Designing a nanobody against an archaeal CN hydrolase domain

The nanobody in this example covers a patch of its target where a helix lies beside several strands and a short loop. The patch mixes nonpolar side chains, including methionine, valine and leucine, with lysine and acidic residues. The target is a CN hydrolase domain-containing protein from a Candidatus Bathyarchaeota archaeon.

Target sequence: MRVSLIHLKTRDSLEEIFKAVHERIREAAEQKPNFVALPEYFSVPGFIEKYSSVMEIFESTYDPTVKFLMEVSAELPDIYIVGGTLIERDRNAFFNTCTVWKDAELLGAYRKRNLVNVEVKMGLSRGDRPAVFPTEFGKIGLLICADIFDAEAVKQTVDLGAEVIFLPVASLSTHPDVKGHPLSEKIASENGVYIAKIGNVRSGARGGRSAVIAPWGVIGEAPLTPTDFVLTVDLDMQRLKAYRKGISGGFSTPR

Starting nanobody: EVKLVESGGGLVQPGGSLRLSCAASGGTFSDYSFGWYRQTPGKQRDLVADITSVGRTNYGDSVKGRFTISRDNTKNTVYLQMNSLKPEDTAVYYCARLTYDIVAGKLAPDNYWGQGTQVTVSS

Folding the sequences together gives this model.
Amino acid sequence: MRVSLIHLKTRDSLEEIFKAVHERIREAAEQKPNFVALPEYFSVPGFIEKYSSVMEIFESTYDPTVKFLMEVSAELPDIYIVGGTLIERDRNAFFNTCTVWKDAELLGAYRKRNLVNVEVKMGLSRGDRPAVFPTEFGKIGLLICADIFDAEAVKQTVDLGAEVIFLPVASLSTHPDVKGHPLSEKIASENGVYIAKIGNVRSGARGGRSAVIAPWGVIGEAPLTPTDFVLTVDLDMQRLKAYRKGISGGFSTPR
Amino acid sequence: EVKLVESGGGLVQPGGSLRLSCAASGGTFSDYSFGWYRQTPGKQRDLVADITSVGRTNYGDSVKGRFTISRDNTKNTVYLQMNSLKPEDTAVYYCARLTYDIVAGKLAPDNYWGQGTQVTVSS
Repeated sequence: MRVSLIHLKTRDSLEEIFKAVHERIREAAEQKPNFVALPEYFSVPGFIEKYSSVMEIFESTYDPTVKFLMEVSAELPDIYIVGGTLIERDRNAFFNTCTVWKDAELLGAYRKRNLVNVEVKMGLSRGDRPAVFPTEFGKIGLLICADIFDAEAVKQTVDLGAEVIFLPVASLSTHPDVKGHPLSEKIASENGVYIAKIGNVRSGARGGRSAVIAPWGVIGEAPLTPTDFVLTVDLDMQRLKAYRKGISGGFSTPR
Repeated sequence: EVKLVESGGGLVQPGGSLRLSCAASGGTFSDYSFGWYRQTPGKQRDLVADITSVGRTNYGDSVKGRFTISRDNTKNTVYLQMNSLKPEDTAVYYCARLTYDIVAGKLAPDNYWGQGTQVTVSS
């Protein structure tokens, strides 16, 4: 399985965002990946706290984002698009929702379950279910940002058979005292899963750290510069299966 | 403000053909999906065909192989070519702007409809 993570600099308009993302996806496609993945809120200009209401975000971004994802998926019919996240409306509720596309068709969606303070203040609602679905390359699971801190959400995703967890994040900055990916490394090693963390970077900040974490360590990481970056990594699924047999032969997942 | 105007309806004999047009104004036509629906008296509007912003099409079972939906983004117009018309195709035909309903996993109307055009198939 080959994955390309689109590490994105934040921008202030949809036109700038879609142009930049489209260029990076075309760059990624040259590596013939099976999956291309985008960050949390990739199509929300200036991030969510810029807006006075979640309705304002939805009305300005939803239909253009769906059109963009469908268009890119149609242009690259052999590639799965993990569509980052968008603001979804369902009746009177709003969600932070990750979509997965193949050949211009929606294959699945996942609603963020663990909201951060700004999302709660904006009136977002929590999702209530895991998302794991098969592909010809392996079973993929979806978690969004703070969901990775929810041991039950992680457990549900793993128990449904996820081999690769895509984790869109909207990291505004990396704290100077945070080194590496300690939680993601622990989850990957204990459960025998890959974690594909797709982040962004803001001007004047060190940015998030897009990375691919295997059970045996970090196998790819975007630079700490405030620039767009295409991170392409091969996931050895045979090695993953062998690793999983090792931890199952020990009579359970690690304690 | 989004406005949809249907045209091309009329009276036709069984086995005949008609082409409906839906002219859209007041929005970014290329960003949206569109659909044709039809309604007989006392019934709800039924999906006839839809077309995505990228040109992918879907048809109701009763019209597959007979009807063709298309779009021209340069004219902001959606078309429905209706061939091999049957008396049961008699209805008011409506154009609608569609959005993607992630919950339902399909296209759905977003409250912008035309006024409708009558199609009557009668010998």

Residues are numbered sequentially along each chain, not by an antibody scheme. No experiment stands behind the structures or the binding outcomes; all are computed predictions.

At the start, the binder's CDR1 loop meets target Asp63 and Lys67 on the helix. CDR2 reaches from target Met70 to the loop at Asp103, and CDR3 spans the helix and the strands. Each mutant is made from, and compared with, the best design so far, called the working design.

Mutant 1. For the Tyr100→Thr + Ile102→Trp variant, the predicted strength of binding shrinks sharply. In the working design, binder Tyr100 lies against target Val66, Met70 and Leu106 and makes a backbone hydrogen bond to Tyr62, while binder Ile102 rests on target Tyr62, Glu88 and Leu106. The mutant cannot be placed reliably on the target. Threonine may leave nonpolar surface uncovered, or tryptophan may be too bulky, but the two effects cannot be separated. Neither substitution is kept.

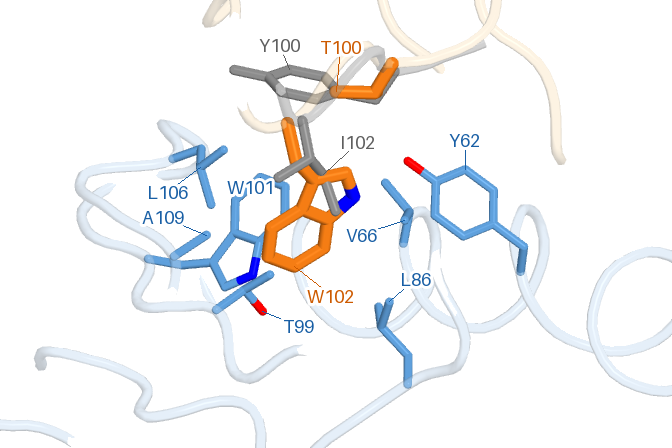
Tyr100→Thr + Ile102→Trp laid onto the earlier design's pose, with old side chains in gray, new ones in orange, and target residues, including Tyr62, Val66 and Leu106, in blue. In every panel, a dashed line is a polar contact in that particular model; only those that persist from model to model count as bonds in the text.

Mutant 2. With Asp31→Lys, the binder is predicted to be far looser than the working design. Asp31, in CDR1, forms a salt bridge with target Lys67, and the mutant has no dependable binding pose. Reversing the charge probably turns that attraction into repulsion between lysines. Aspartate stays.

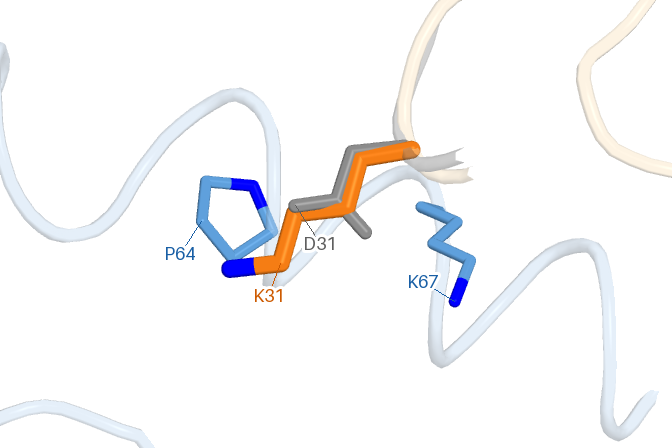
Asp31→Lys laid onto the earlier design's pose, beside target Pro64 and Lys67.

Mutant 3. The Arg56→Lys + Ile102→Glu variant, modelled with the target, is seemingly a much weaker binder. Arg56, in CDR2, lies against target Asp103 and Ala104, forming a salt bridge with Asp103 and a hydrogen bond to its backbone. Lysine keeps the charge but has less reach and hydrogen-bonding capacity, while glutamate at binder position 102 would bring a negative charge close to target Glu88. Either could be responsible, and the mutant's position is too uncertain to show new contacts. Both substitutions are dropped.

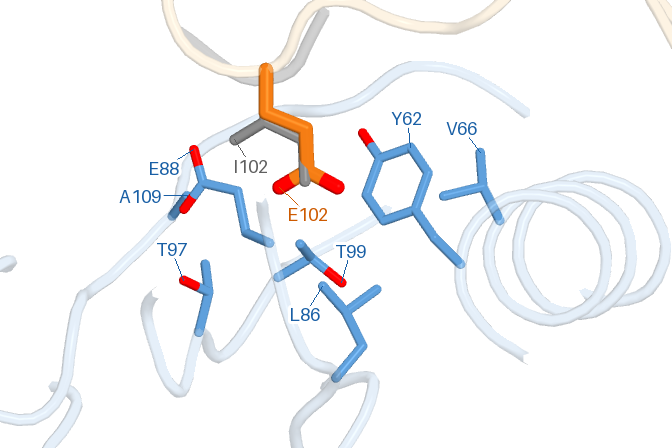
Ile102→Glu laid onto the earlier design's pose, among target Tyr62, Leu86, Glu88 and Thr99.

Mutant 4. Consider Tyr100→Phe, which is predicted to improve binding. This CDR3 residue keeps its backbone hydrogen bond to target Tyr62 and its packing against Val66, Met70 and Leu106, and now also meets target Trp101. Only a hydroxyl group is removed, which suggests that this nonpolar site prefers a wholly nonpolar ring. Elsewhere, binder Val103 loses its packing against target Asp90. The mutant becomes the working design.

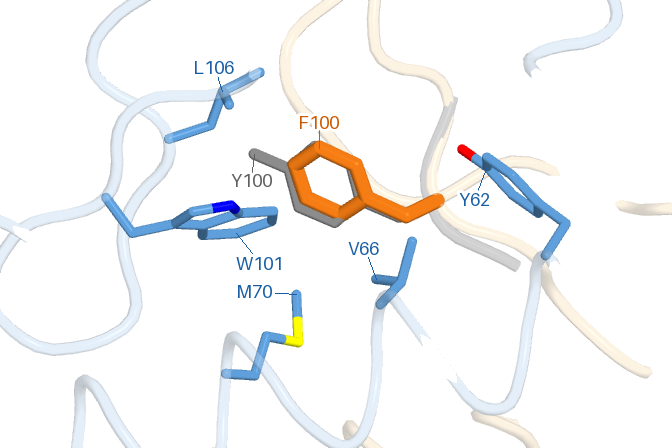
Tyr100→Phe among target Tyr62, Val66, Met70, Trp101 and Leu106.

Mutant 5. For the Asp31→Ser variant, the computed strength of binding shrinks. The salt bridge to target Lys67 disappears, and serine only grazes that lysine and Asp63. The loss is milder than with lysine at this position, as expected if a neutral residue removes an attraction without adding a repulsion. Asp31 is retained.

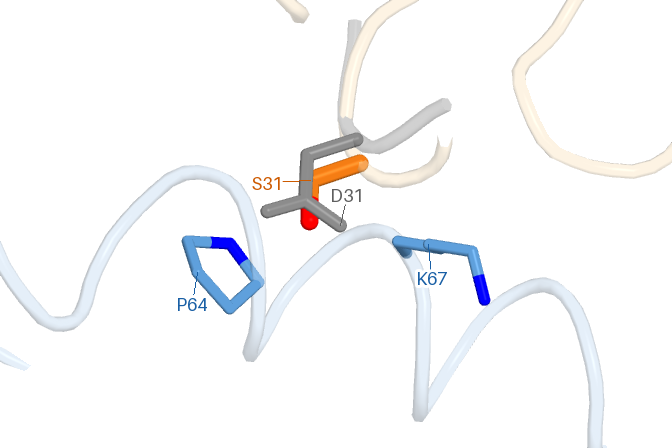
Asp31→Ser near target Pro64 and Lys67.

Mutant 6. With Arg56→Trp, the binder is expected to be looser than the working design. Tryptophan rests against target Ala74 and Ala104 but gives up the salt bridge and hydrogen bond to Asp103. Packing on small alanines is apparently poor compensation for those polar bonds, even though binder Asp31 gains contact with target Pro64. The substitution is set aside.

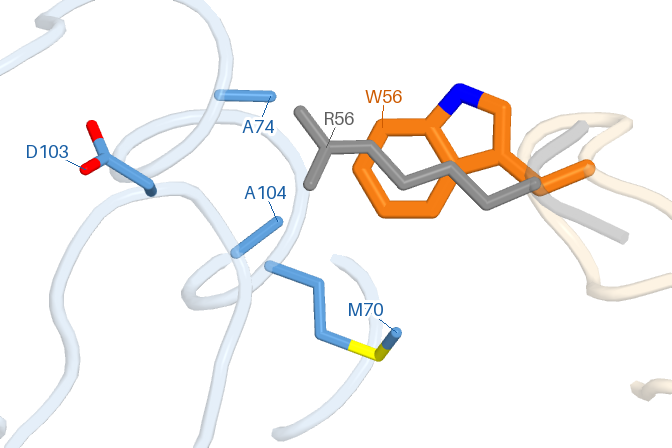
Arg56→Trp with target Met70, Ala74, Asp103 and Ala104.

Mutant 7. The Val54→Ala variant, modelled in complex with the target, is seemingly a weaker binder. Val54, in CDR2, sits against target Met70 and Glu71, whereas alanine reaches only Glu71. Binder Arg56 also loses its salt bridge to target Asp103. The branched side chain may therefore both cover the methionine and help hold CDR2 in position. Valine stays.

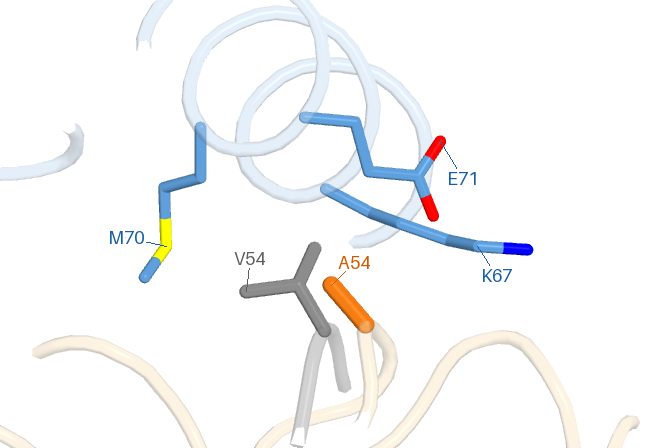
Val54→Ala beside target Lys67, Met70 and Glu71.

Mutant 8. Consider Ser30→Tyr + Ile102→Arg, which is predicted to worsen binding greatly. Binder Ser30, in CDR1, only brushes target Lys67, while Ile102 in the current working design lies against target Tyr62, Glu88 and Thr99. No trustworthy pose emerges for the mutant. Arginine might in principle pair with Glu88, but a long, charged side chain may fit this partly nonpolar site badly. The bulky tyrosine could also be responsible, and neither substitution is kept.

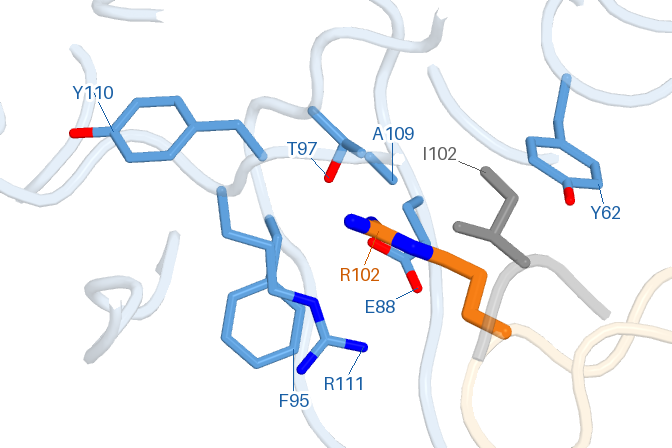
Ile102→Arg laid onto the earlier design's pose, near target Tyr62, Glu88, Ala109 and Arg111.

Mutant 9. For the Arg56→His variant, the predicted strength of binding falls. Histidine keeps contact with target Ala104 but makes neither the salt bridge nor the hydrogen bond to Asp103. It is shorter than arginine and mostly uncharged at neutral pH. Together with the tryptophan result, this suggests that the target's loop calls for a long, positive hydrogen-bond donor. Arg56 is retained.

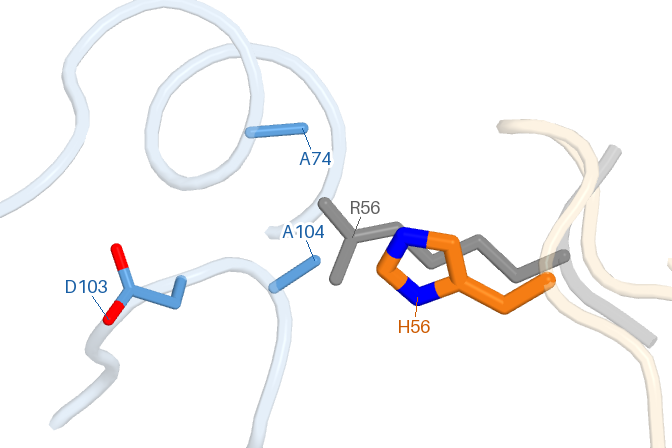
Arg56→His near target Ala74, Asp103 and Ala104.

Mutant 10. With Val103→Ser, the binder is predicted to be tighter than the working design. Both residues at this CDR3 position make only glancing contact with target Glu88, Asp90 and Arg111, so the direct contacts do not explain the gain. A small polar side chain may suit those charged surroundings better, and neighbouring binder Ile102 now reaches target Leu86, which may reflect a better seated loop. Ser103 is carried forward.

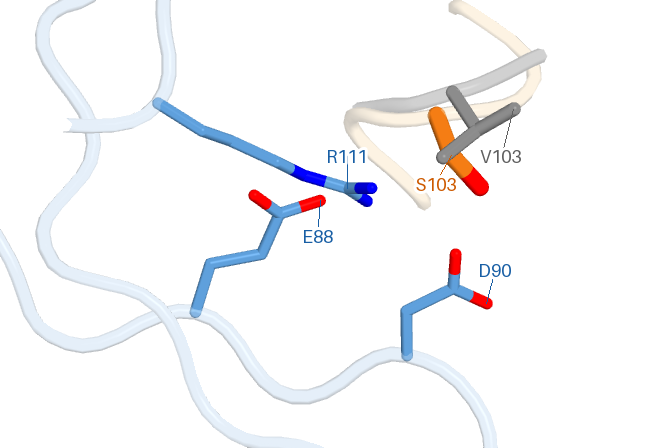
Val103→Ser with target Glu88, Asp90 and Arg111.

Mutant 11. The Val54→Asp variant, as modelled, is seemingly a far weaker binder. Valine lies on target Met70 and Glu71, and with aspartate in its place no convincing complex forms. A carboxylate here would probably be repelled by the glutamate and be a poor partner for the methionine. That would explain a heavier penalty than for alanine, which merely trims the side chain. The working design is unchanged.

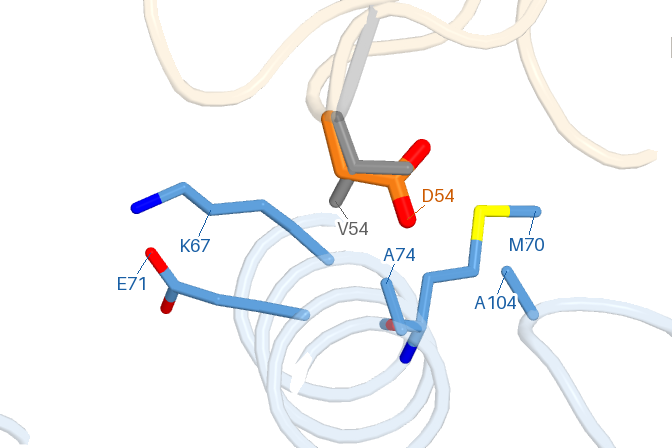
Val54→Asp laid onto the earlier design's pose, near target Lys67, Met70, Glu71 and Ala74.

Mutant 12. Consider Gly105→Arg, which leaves predicted binding about the same. The CDR3 glycine scarcely meets target Leu106, whereas arginine forms a hydrogen bond to the backbone of target Leu107. Binder Ile102 also gains packing against target Leu106. The added contacts bring no clear benefit, perhaps because ordering a long, flexible side chain has a cost of its own. The mutant is not adopted.

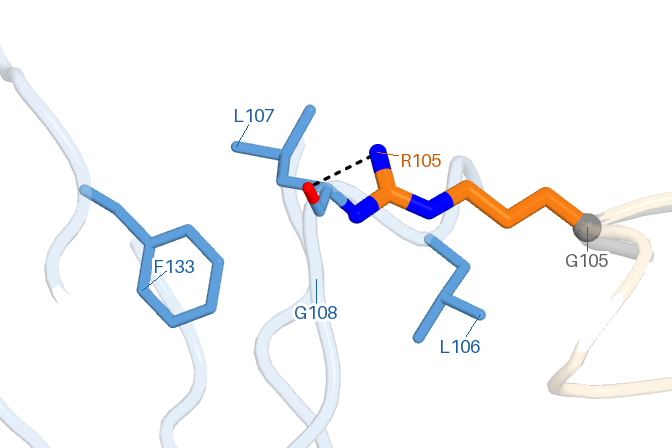
Gly105→Arg beside target Leu106, Leu107, Gly108 and Phe133.

Mutant 13. For the Thr99→Lys variant, the computed strength of binding holds roughly steady. Binder Thr99, in CDR3, forms a hydrogen bond with target Asp63. Lysine replaces it with a salt bridge and lies against target Tyr62 and Asp63. One polar interaction seems to be traded for another of similar worth, since charged groups must shed water in order to pair. Threonine stays.

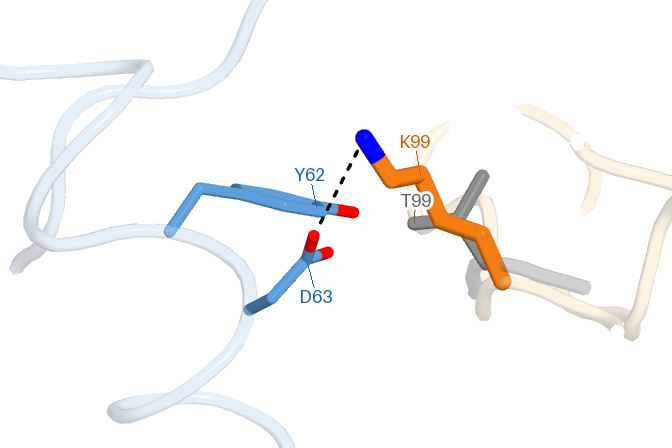
Thr99→Lys with target Tyr62 and Asp63.

Mutant 14. With Asp101→Ile + Gly105→Arg, the binder is expected to be tighter than the working design. Arg105 again bonds to the backbone of target Leu107, and binder Ile102 again meets target Leu106. Binder position 101 only skims target Tyr62 before and after, while binder Asp110 comes close to the like charge of target Asp63. Because Gly105→Arg alone makes little difference, the gain appears to need Ile101, by itself or with the arginine. The contacts do not show why, although removing a negative charge near an acidic surface may help. Both substitutions enter the working design.

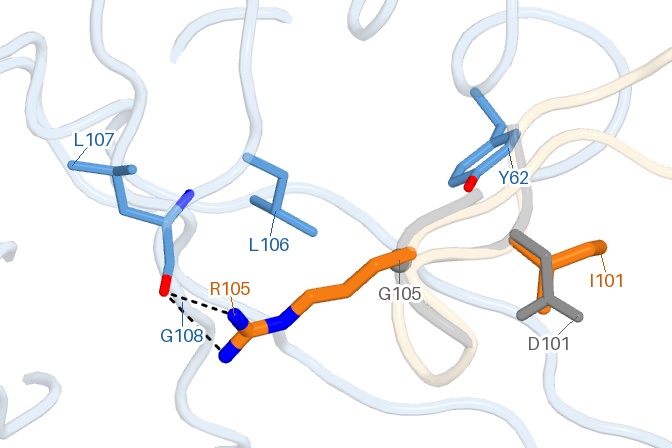
Asp101→Ile + Gly105→Arg with target Tyr62, Leu106, Leu107 and Gly108.

Mutant 15. The Thr52→Asn variant, modelled in complex with the target, is seemingly a stronger binder. Thr52, in CDR2, touches target Met70 in the starting design but has no consistent contact in the working design, and asparagine only just reaches that methionine. Binder Asp31, meanwhile, gains packing against target Pro64. So faint a direct contact explains little, and the benefit may come from a small shift in how the loops sit. Asn52 is carried forward.

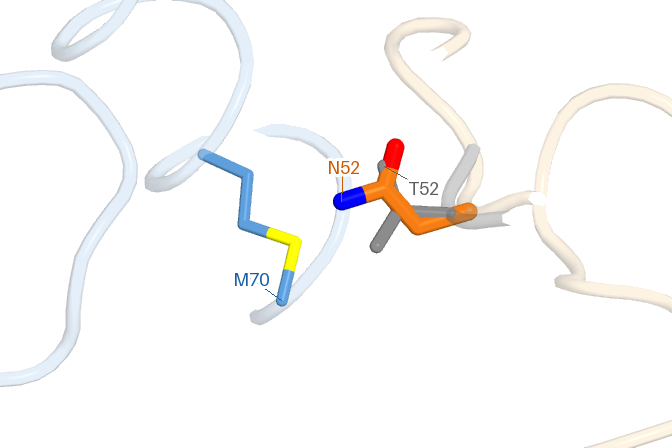
Thr52→Asn beside target Met70.

Mutant 16. Consider Ser53→Asp, which is predicted to worsen binding severely. Ser53, in CDR2, rests against target Lys67, so aspartate might seem to offer a salt bridge, yet the mutant finds no reliable pose. The lysine is already paired with binder Asp31, and target Glu71 lies one helical turn away. Another carboxylate may crowd the site or be repelled by those acids. Serine stays.

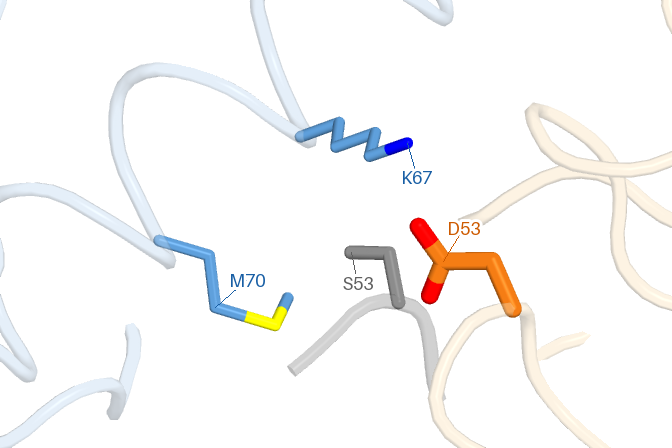
Ser53→Asp laid onto the earlier design's pose, beside target Lys67 and Met70.

The best design overall is mutant 15, which carries Thr52→Asn + Tyr100→Phe + Asp101→Ile + Val103→Ser + Gly105→Arg. It is predicted to bind far better than the starting nanobody, and its interface is modelled with confidence.

Final nanobody: EVKLVESGGGLVQPGGSLRLSCAASGGTFSDYSFGWYRQTPGKQRDLVADINSVGRTNYGDSVKGRFTISRDNTKNTVYLQMNSLKPEDTAVYYCARLTFIISARKLAPDNYWGQGTQVTVSS

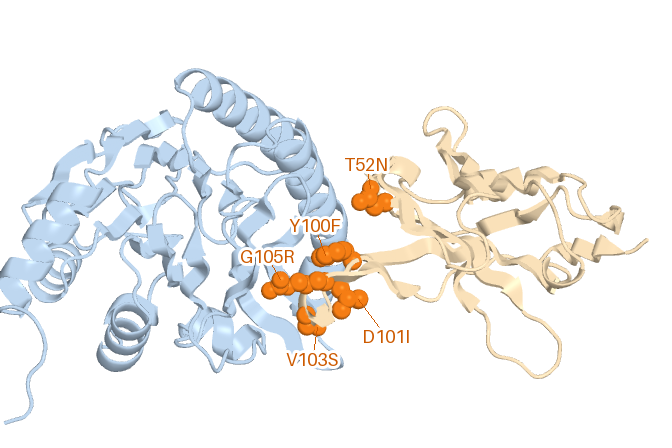
The whole final complex, with the target in pale blue, the binder in pale orange, and the side chains that differ from the start as orange spheres.

Against this target, the predictions favor a nonpolar centre flanked by matched charges. At the centre, phenylalanine suits binder position 100, where it covers target Val66, Met70, Trp101 and Leu106, and valine suits position 54, over target Met70 and Glu71. Binder Ile102 lies between target Tyr62 and the strands and is best left in place, although its replacements are tested only alongside other substitutions. On the flanks, the favored pairings are binder Asp31 with target Lys67 and binder Arg56 with target Asp103. Either threonine or lysine at binder position 99 serves target Asp63.

At the binder's lightly contacting edges, the predictions favor Asn52, Ser103, and Ile101 together with Arg105. They disfavor removing or reversing the charge at position 31, putting an aromatic ring at 56, shrinking the side chain at 54, and placing aspartate at 53 or 54, against the target's helix.